A phenylalanine side chain juts from a helix of the DUF7344 domain-containing protein from Natrinema, the target here. Leucines and alanines extend the nonpolar surface around it, with asparagines and arginines along the rim.

Target sequence: MTSQDGSFHTRMQPTRSVPAKLCTDGGEPSLSTNDAFSLLANPTRRYVLEHLRREGAAVKRSVLARHVAARKHDCDPDEVPTDALERAITDLHHFALPPLRANGLVEYSEGVVVLIDEDPTIARLLDAADADTRS

Starting minibinder, 84 residues: DNFWRELRDNEGFDPLLSAFFELAVRGQGRPSSPEMKADFAEIVLEALEAIADADDDDDDDDAFMAQFLAALNNARDAVLAKYA

Co-folded model of the target and the binder:
């Protein structure tokens, strides 16, 4: 058995095949309640998903950051202080978007973010949190 | 500014806890009640305070979250046992 499974550079190289996690949601994989709660406990992640759901289309990362900052400061997006916007940009980059992408909920490239799938457990938790915060 | 303070102070946190409990008991075919949700939330918040007070190495958000999720599951089970 001359094993070639240690094709080490191949694993690190860009794949030519379709990424199964990002392109398929065959109705099977859904986040556990624990995993979904862990993601949504972060308010920035909730605000990101809520805004993307409302837009229904791709959103510029800068626009997304402004809306997140506006939600956190309870103000209109055009009234967001510069320092609040900068913090929101940092939070998106380091703490919100990477875990959302890793879990197959969003994709982003070239400064644009899109919702690629809505996990049913995520949706239920979001609806509960959003409905109460709106009142 | 740390993760636990932001989590606790956000006004969406309590509804998120309530939804977590509702989903957990619904998956077991059990109805929930406002009393069960109140007991769940109380147990969870007390546990969260204890975890936050004991955590002087709060650079490890993963460890904090693991303890918190364990507390959520324990609280769920305790409430379900109480209202069996």
């Amino acid at each position: 058995m001359t094993s070639q499974d240690g094709s080490f550079h191949t694993r690190m190289q860009p794949t030519r095949s379709v990424p199964a996690k990002l392109c398929t949601d065959g109705g099977e994989p859904s986040l556990s309640t624990n995993d979904a709660f862990s993601l949504l406990a972060n308010p920035t992640r909730r605000y990101v998903l809520e805004h993307l759901r409302r837009e229904g289309a791709a959103v510029k990362r800068s626009v997304l950051a402004r809306h997140v900052a506006a939600r956190k400061h309870d103000c209109d997006p055009d009234e967001v202080p510069t320092d609040a916007l900068e913090r929101a940009i940092t939070d998106l980059h380091h703490f919100a978007l990477p875990p959302l992408r890793a879990n197959g909920l969003v994709e982003y490239s070239e400064g644009v973010v899109v919702l690629i799938d809505e996990d049913p457990t995520i949706a239920r938790l979001l609806d509960a949190a959003d409905a109460d915060t709106r009142s | 500014d740390n993760f636990w303070r932001e989590l606790r102070d956000n006004e969406g946190f309590d509804p998120l806890l309530s939804a977590f409990f509702e989903l957990a008991v619904r998956g077991q075919g059990r109805p929930s009640s406002p009393e069960m949700k109140a007991d769940f939330a109380e147990i969870v918040l007390e546990a969260l305070e204890a975890i936050a007070d004991a955590d002087d190495d709060d650079d490890d958000d993963d460890a904090f979250m693991a303890q918190f999720l364990a507390a959520l599951n324990n609280a769920r089970d305790a409430v379900l046992a109480k209202y069996a």

Nothing here is measured at the bench: all structures and effects on binding are a model's predictions.

In the starting complex, binder Leu16, Leu17 and Phe20 from helix 2 and Met65, Phe68 and Leu72 from helix 4 surround that phenylalanine, target Phe37. Each mutant is made from, and compared with, the working design, the best one so far.

## Mutant 1

p.Leu16Ile is expected to reduce affinity sharply. Binder Leu16 lies against target Phe37, Leu40 and Leu125, whereas the isoleucine version cannot be placed reliably. The side chains are equally large, so branching nearer the backbone may spoil the fit.

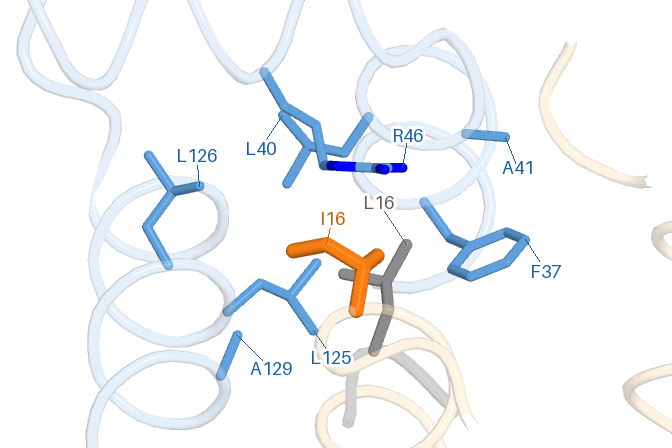
p.Leu16Ile, with the old side chain gray, the new one orange, and target residues including Phe37, Leu40 and Leu125 blue. Dashes in these pictures mark polar contacts in a single prediction; only those that persist from model to model count as bonds in the text.

## Mutant 2

With p.Phe20Leu, predicted affinity falls steeply. The binder's ring rests on target Thr33 and Phe37, and no dependable complex emerges without it. Hydrophobicity alone seems insufficient, perhaps because leucine lacks the ring's reach and flat face.

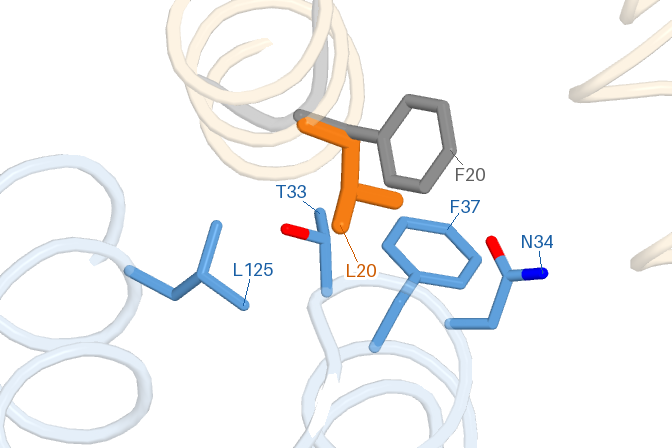
p.Phe20Leu, laid onto the earlier pose beside target Thr33, Asn34 and Phe37.

## Mutant 3

p.Phe68Trp is predicted to destabilize the complex severely. Binder Phe68 touches target Phe37, and with tryptophan the docking becomes uncertain. The larger ring system may not have room there.

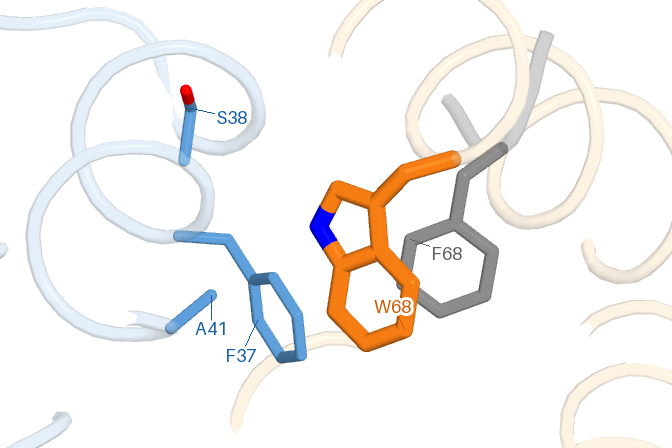
p.Phe68Trp with target Phe37, Ser38 and Ala41.

## Mutant 4

p.Phe20Val/p.Met65Thr comes out far behind in the prediction. Binder Phe20 covers target Thr33 and Phe37, while binder Met65 reaches target Phe37 and Ser38. The mutant has no trustworthy placement. Both shorter, branched replacements could leave gaps, but their effects cannot be separated.

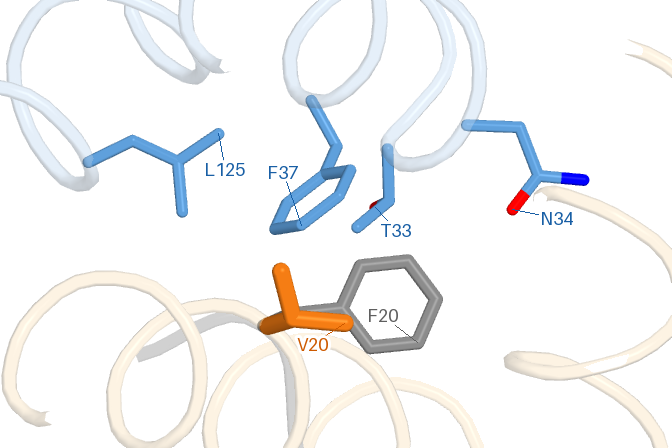
p.Phe20Val, superposed on the earlier pose near target Thr33 and Phe37.

## Mutant 5

Predicted affinity drops heavily with p.Glu11Asn/p.Ala19Tyr. In binder helix 2, Glu11 originally meets target Thr133 and Ala19 meets target Leu125. Tyrosine might crowd a space suited to a methyl group, though the new arrangement is unresolved and either mutation could be responsible.

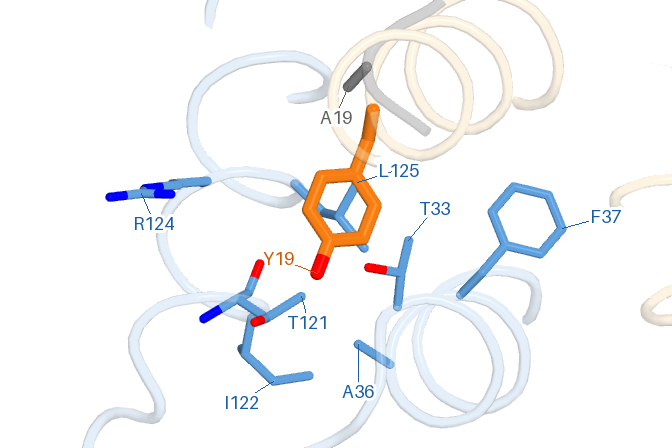
p.Ala19Tyr, laid onto the earlier pose among target Phe37, Thr121 and Leu125.

## Mutant 6

p.Leu17Asn/p.Asn73Arg is expected to reduce affinity greatly. Binder Leu17 leans on target Phe37, while Asn73 in binder helix 4 only grazes target Asn34. No reliable docking results. A polar amide beside the target's ring is a plausible cause, although the arginine may contribute.

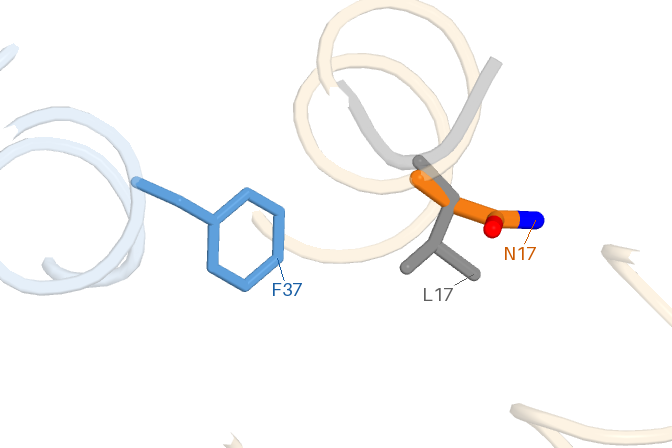
p.Leu17Asn, overlaid on the earlier pose with target Phe37.

## Mutant 7

For p.Leu17Ile/p.Leu23Phe, the prediction is a much less stable complex. Binder Leu17 contacts target Phe37, and Leu23, further along helix 2, contacts target Arg124 and Leu125. The mutant's position is uncertain. Both replacements remain hydrophobic, which suggests a problem of shape at one or both sites.

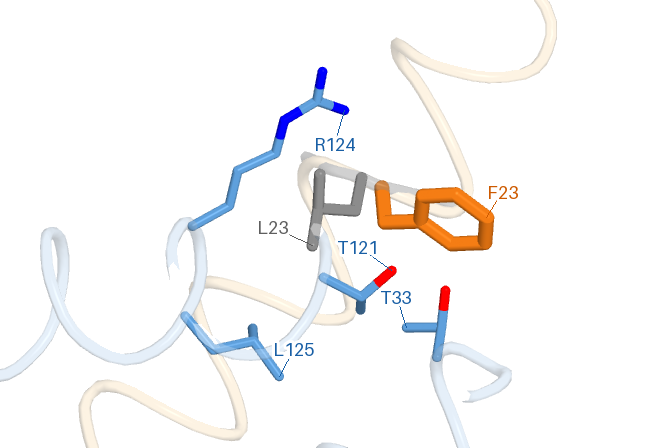
p.Leu23Phe, laid onto the earlier pose near target Thr33, Arg124 and Leu125.

## Mutant 8

p.Asp61Glu is expected to enhance affinity. Asp61, in binder helix 4, has no lasting target contact, whereas glutamate just reaches target Asn42 and Arg45. The extra methylene probably brings the negative charge closer to that arginine. This mutant replaces the starting sequence as the working design.

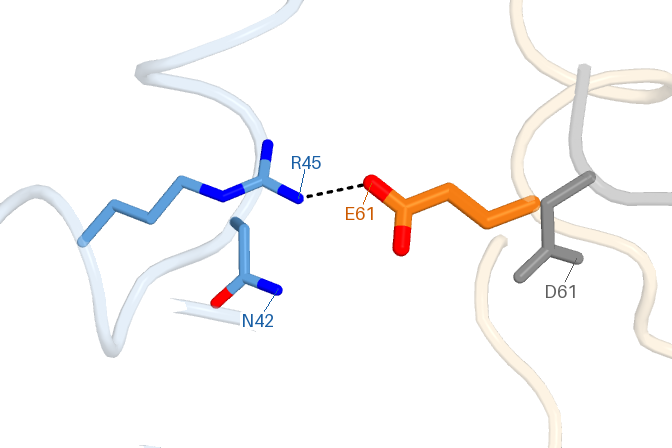
p.Asp61Glu with target Asn42 and Arg45.

## Mutant 9

p.Phe68Tyr comes out behind in the prediction. Either ring sits against target Phe37. Elsewhere, binder Phe3 gains target Asn42 and binder Pro15 gains target Thr133, but binder Ala19 loses target Leu125 and binder Glu6 approaches the likewise negative target Asp91. The added hydroxyl may fit poorly and shift the binder. Phe68 stays.

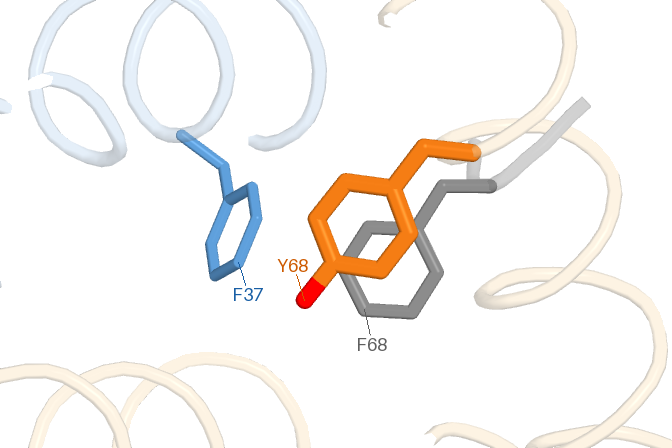
p.Phe68Tyr beside target Phe37.

## Mutant 10

Predicted affinity rises with p.Phe20Tyr/p.Ala24Lys. Binder Tyr20 keeps the ring's contacts with target Thr33, Asn34 and Phe37 and adds a hydrogen bond to Asn34. One turn along helix 2, where alanine had no steady partner, Lys24 lies on target Thr33 and also hydrogen-bonds to Asn34.

Binder Phe3 and Leu23 pick up target Asn42 and Thr33, respectively, while binder Ala19 leaves target Leu125. Pairing with the polar rim likely helps, though neither mutation is tested alone. Both are carried forward.

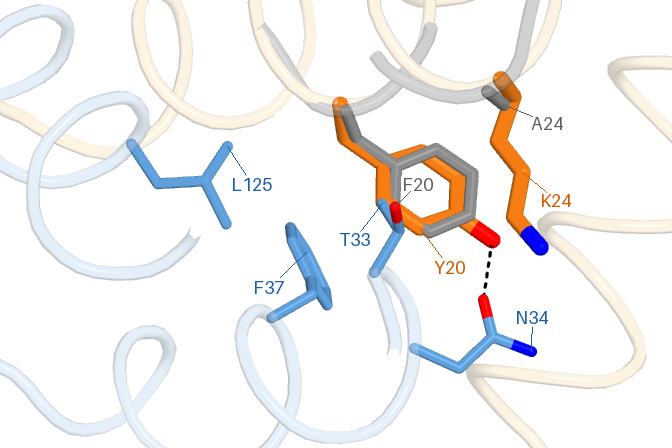
p.Phe20Tyr/p.Ala24Lys with target Thr33, Asn34 and Phe37.

## Mutant 11

p.Arg26Leu/p.Leu69Asn is predicted to destabilize the complex strongly. Arg26 in binder helix 2 sits near another positive charge, target Arg124, and Leu69 in binder helix 4 rests on target Asn34. The mutant cannot be docked with confidence. Losing the helix 4 leucine may outweigh any relief from repulsion.

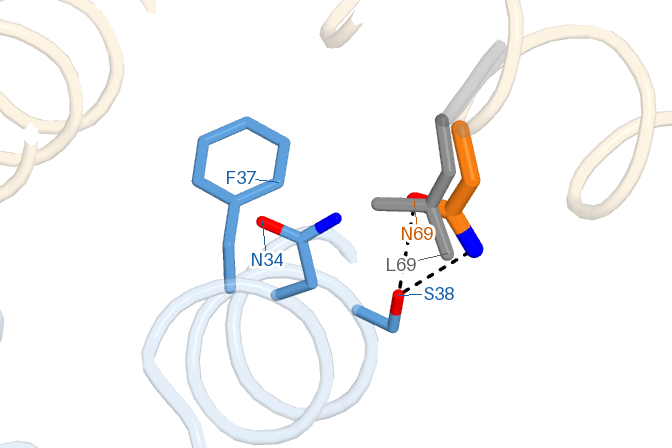
p.Leu69Asn with target Asn34, Phe37 and Ser38.

## Mutant 12

With p.Phe13Lys/p.Leu17Gln, predicted affinity plunges. Phe13 in binder helix 2 brushes target Phe37 and Arg46, and binder Leu17 presses on target Phe37. Neither replacement holds a steady contact, and the binder adopts a different pose. Polar side chains appear ill suited to this nonpolar face.

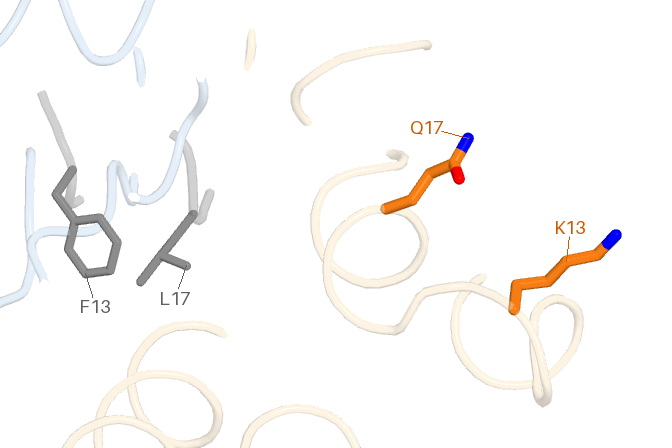
p.Phe13Lys/p.Leu17Gln, with the old binder laid onto the new pose and no target residue near enough to draw.

## Mutant 13

p.Leu16Tyr lands far behind the working design in the prediction. The binder leucine's seat among target Phe37, Leu40 and Leu125 gives way to an uncertain arrangement. Taken with the isoleucine result, this suggests a pocket selective for both size and shape.

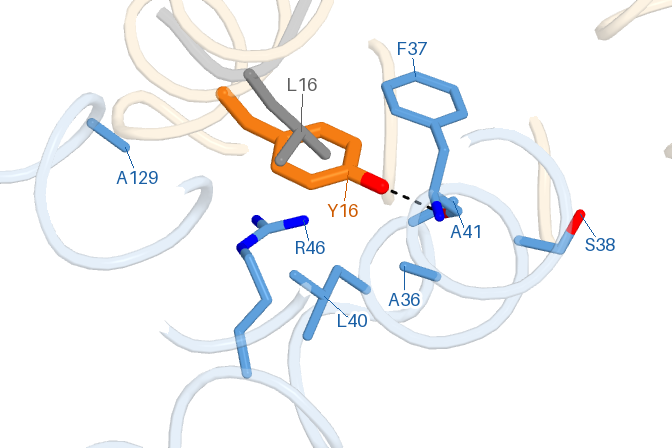
p.Leu16Tyr among target Phe37, Leu40, Ala41 and Arg46.

## Mutant 14

p.Phe68Leu is predicted to stabilize the complex. Binder Leu68 touches target Phe37 just as phenylalanine does, so the contacts alone do not explain the gain. Since tyrosine and tryptophan both fare worse, a compact nonpolar side chain may simply fit more easily. The working design takes Leu68.

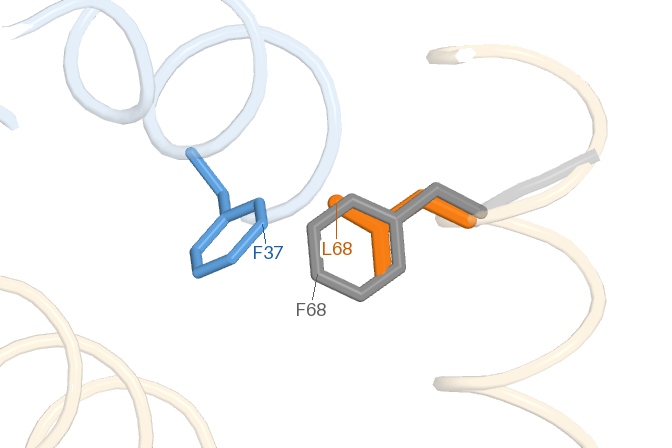
p.Phe68Leu beside target Phe37.

## Mutant 15

p.Pro15Arg/p.Asp58Pro comes out ahead in the prediction. Pro15 in binder helix 2 only skims target Ala128 and Ala129. Arginine lies along target Ala129 and Ala131 and hydrogen-bonds to the Ala129 backbone, a plausible source of the gain. Binder loop position 58 has no steady target contact either way, though proline could stiffen the loop. Binder Met65 loses target Ala41. Both mutations are kept.

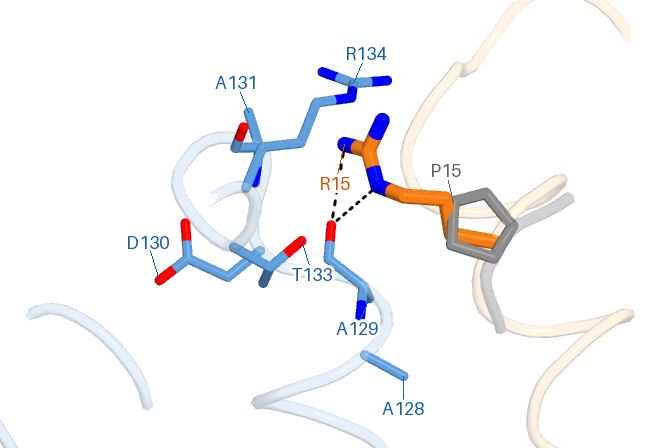
p.Pro15Arg with target Ala128, Ala129 and Ala131.

## Mutant 16

p.Asn10Asp/p.Glu11Pro/p.Gly12Ala/p.Asp59Ser is expected to enhance affinity. Binder loop residue Asn10 touches target Pro43 and hydrogen-bonds to target Arg46 and Tyr47; aspartate trades these for a salt bridge with Arg46. Binder Ala12 settles on target Ala129, where glycine made only glancing contact with it and Arg46.

Binder positions 11 and 59 have no lasting partner before or after, although proline may suit the start of helix 2. Binder Phe3 and Leu7 gain target Pro43, while binder Glu6 loses a salt bridge to target Lys72. No single mutation can be credited, and all four join the working design.

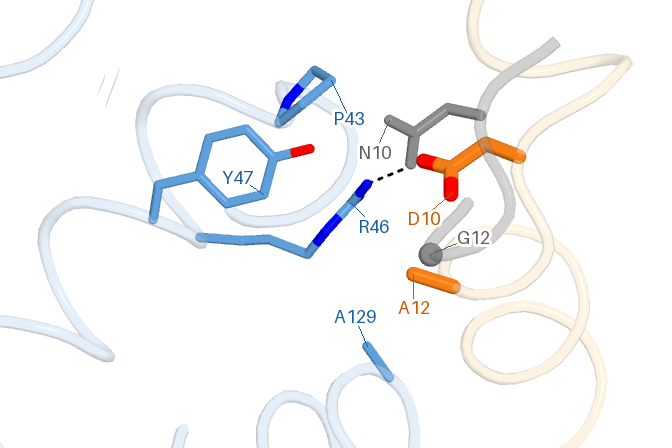
p.Asn10Asp/p.Gly12Ala with target Pro43, Arg46, Tyr47 and Ala129.

## Mutant 17

Predicted affinity falls with p.Arg15Gln. Binder Arg15 hydrogen-bonds to the backbone of target Ala128 and Ala129 and lies against both and Ala131, whereas glutamine scarcely reaches Ala128 and Ala129. Binder Phe3 and Leu7 lose target Pro43, binder Leu7 replaces Phe13 on target Ala41, and binder Leu16 gains target Arg46 and Ala129. This isolated change suggests that arginine's length and hydrogen-bond donors matter, and Arg15 is retained.

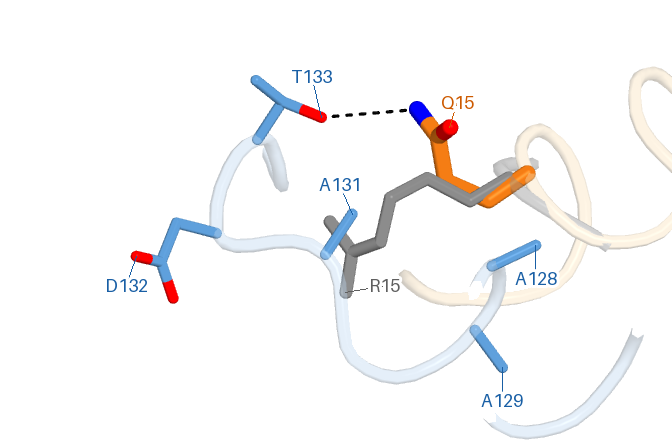
p.Arg15Gln with target Ala128, Ala129 and Ala131.

## The resulting design

Mutant 16 is the best overall, far ahead of the start in the prediction and with a confidently modelled interface. It combines the mutations of mutants 8, 10, 14, 15 and 16.

Final sequence: DNFWRELRDDPAFDRLLSAYFELKVRGQGRPSSPEMKADFAEIVLEALEAIADADDDPSDEDAFMAQLLAALNNARDAVLAKYA

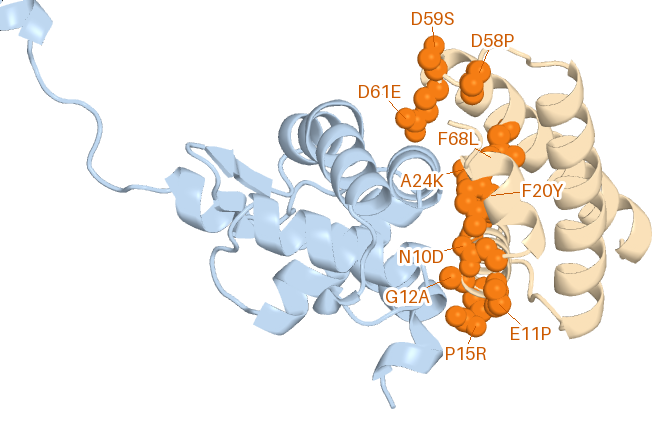
The whole final complex, with the target pale blue, the binder pale orange and side chains that differ from the start as orange spheres.

## What this target wants

The predictions favor a closely fitted nonpolar cradle for target Phe37, built from binder Phe13, Leu16, Leu17, Tyr20, Met65, Leu68 and Leu72. Among the residues tried, they prefer leucine at binder positions 16 and 68 and an aromatic ring at 20. Support for keeping binder Phe13, Leu17, Leu23, Met65 and Leu69 is less direct, because each changes only alongside another mutation.

Around that core, the favored designs match the target's polar groups. Binder Tyr20 and Lys24 hydrogen-bond to target Asn34, binder Asp10 and Glu61 form salt bridges with target Arg46 and Arg45, respectively, and binder Arg15 reaches the backbone of target Ala128 and Ala129.

In the binder, the predictions argue against isoleucine or tyrosine at 16, smaller aliphatic residues at 20, enlarged rings at 68, glutamine at 15, and exchanging the hydrophobic residues around target Phe37 for small polar or charged ones.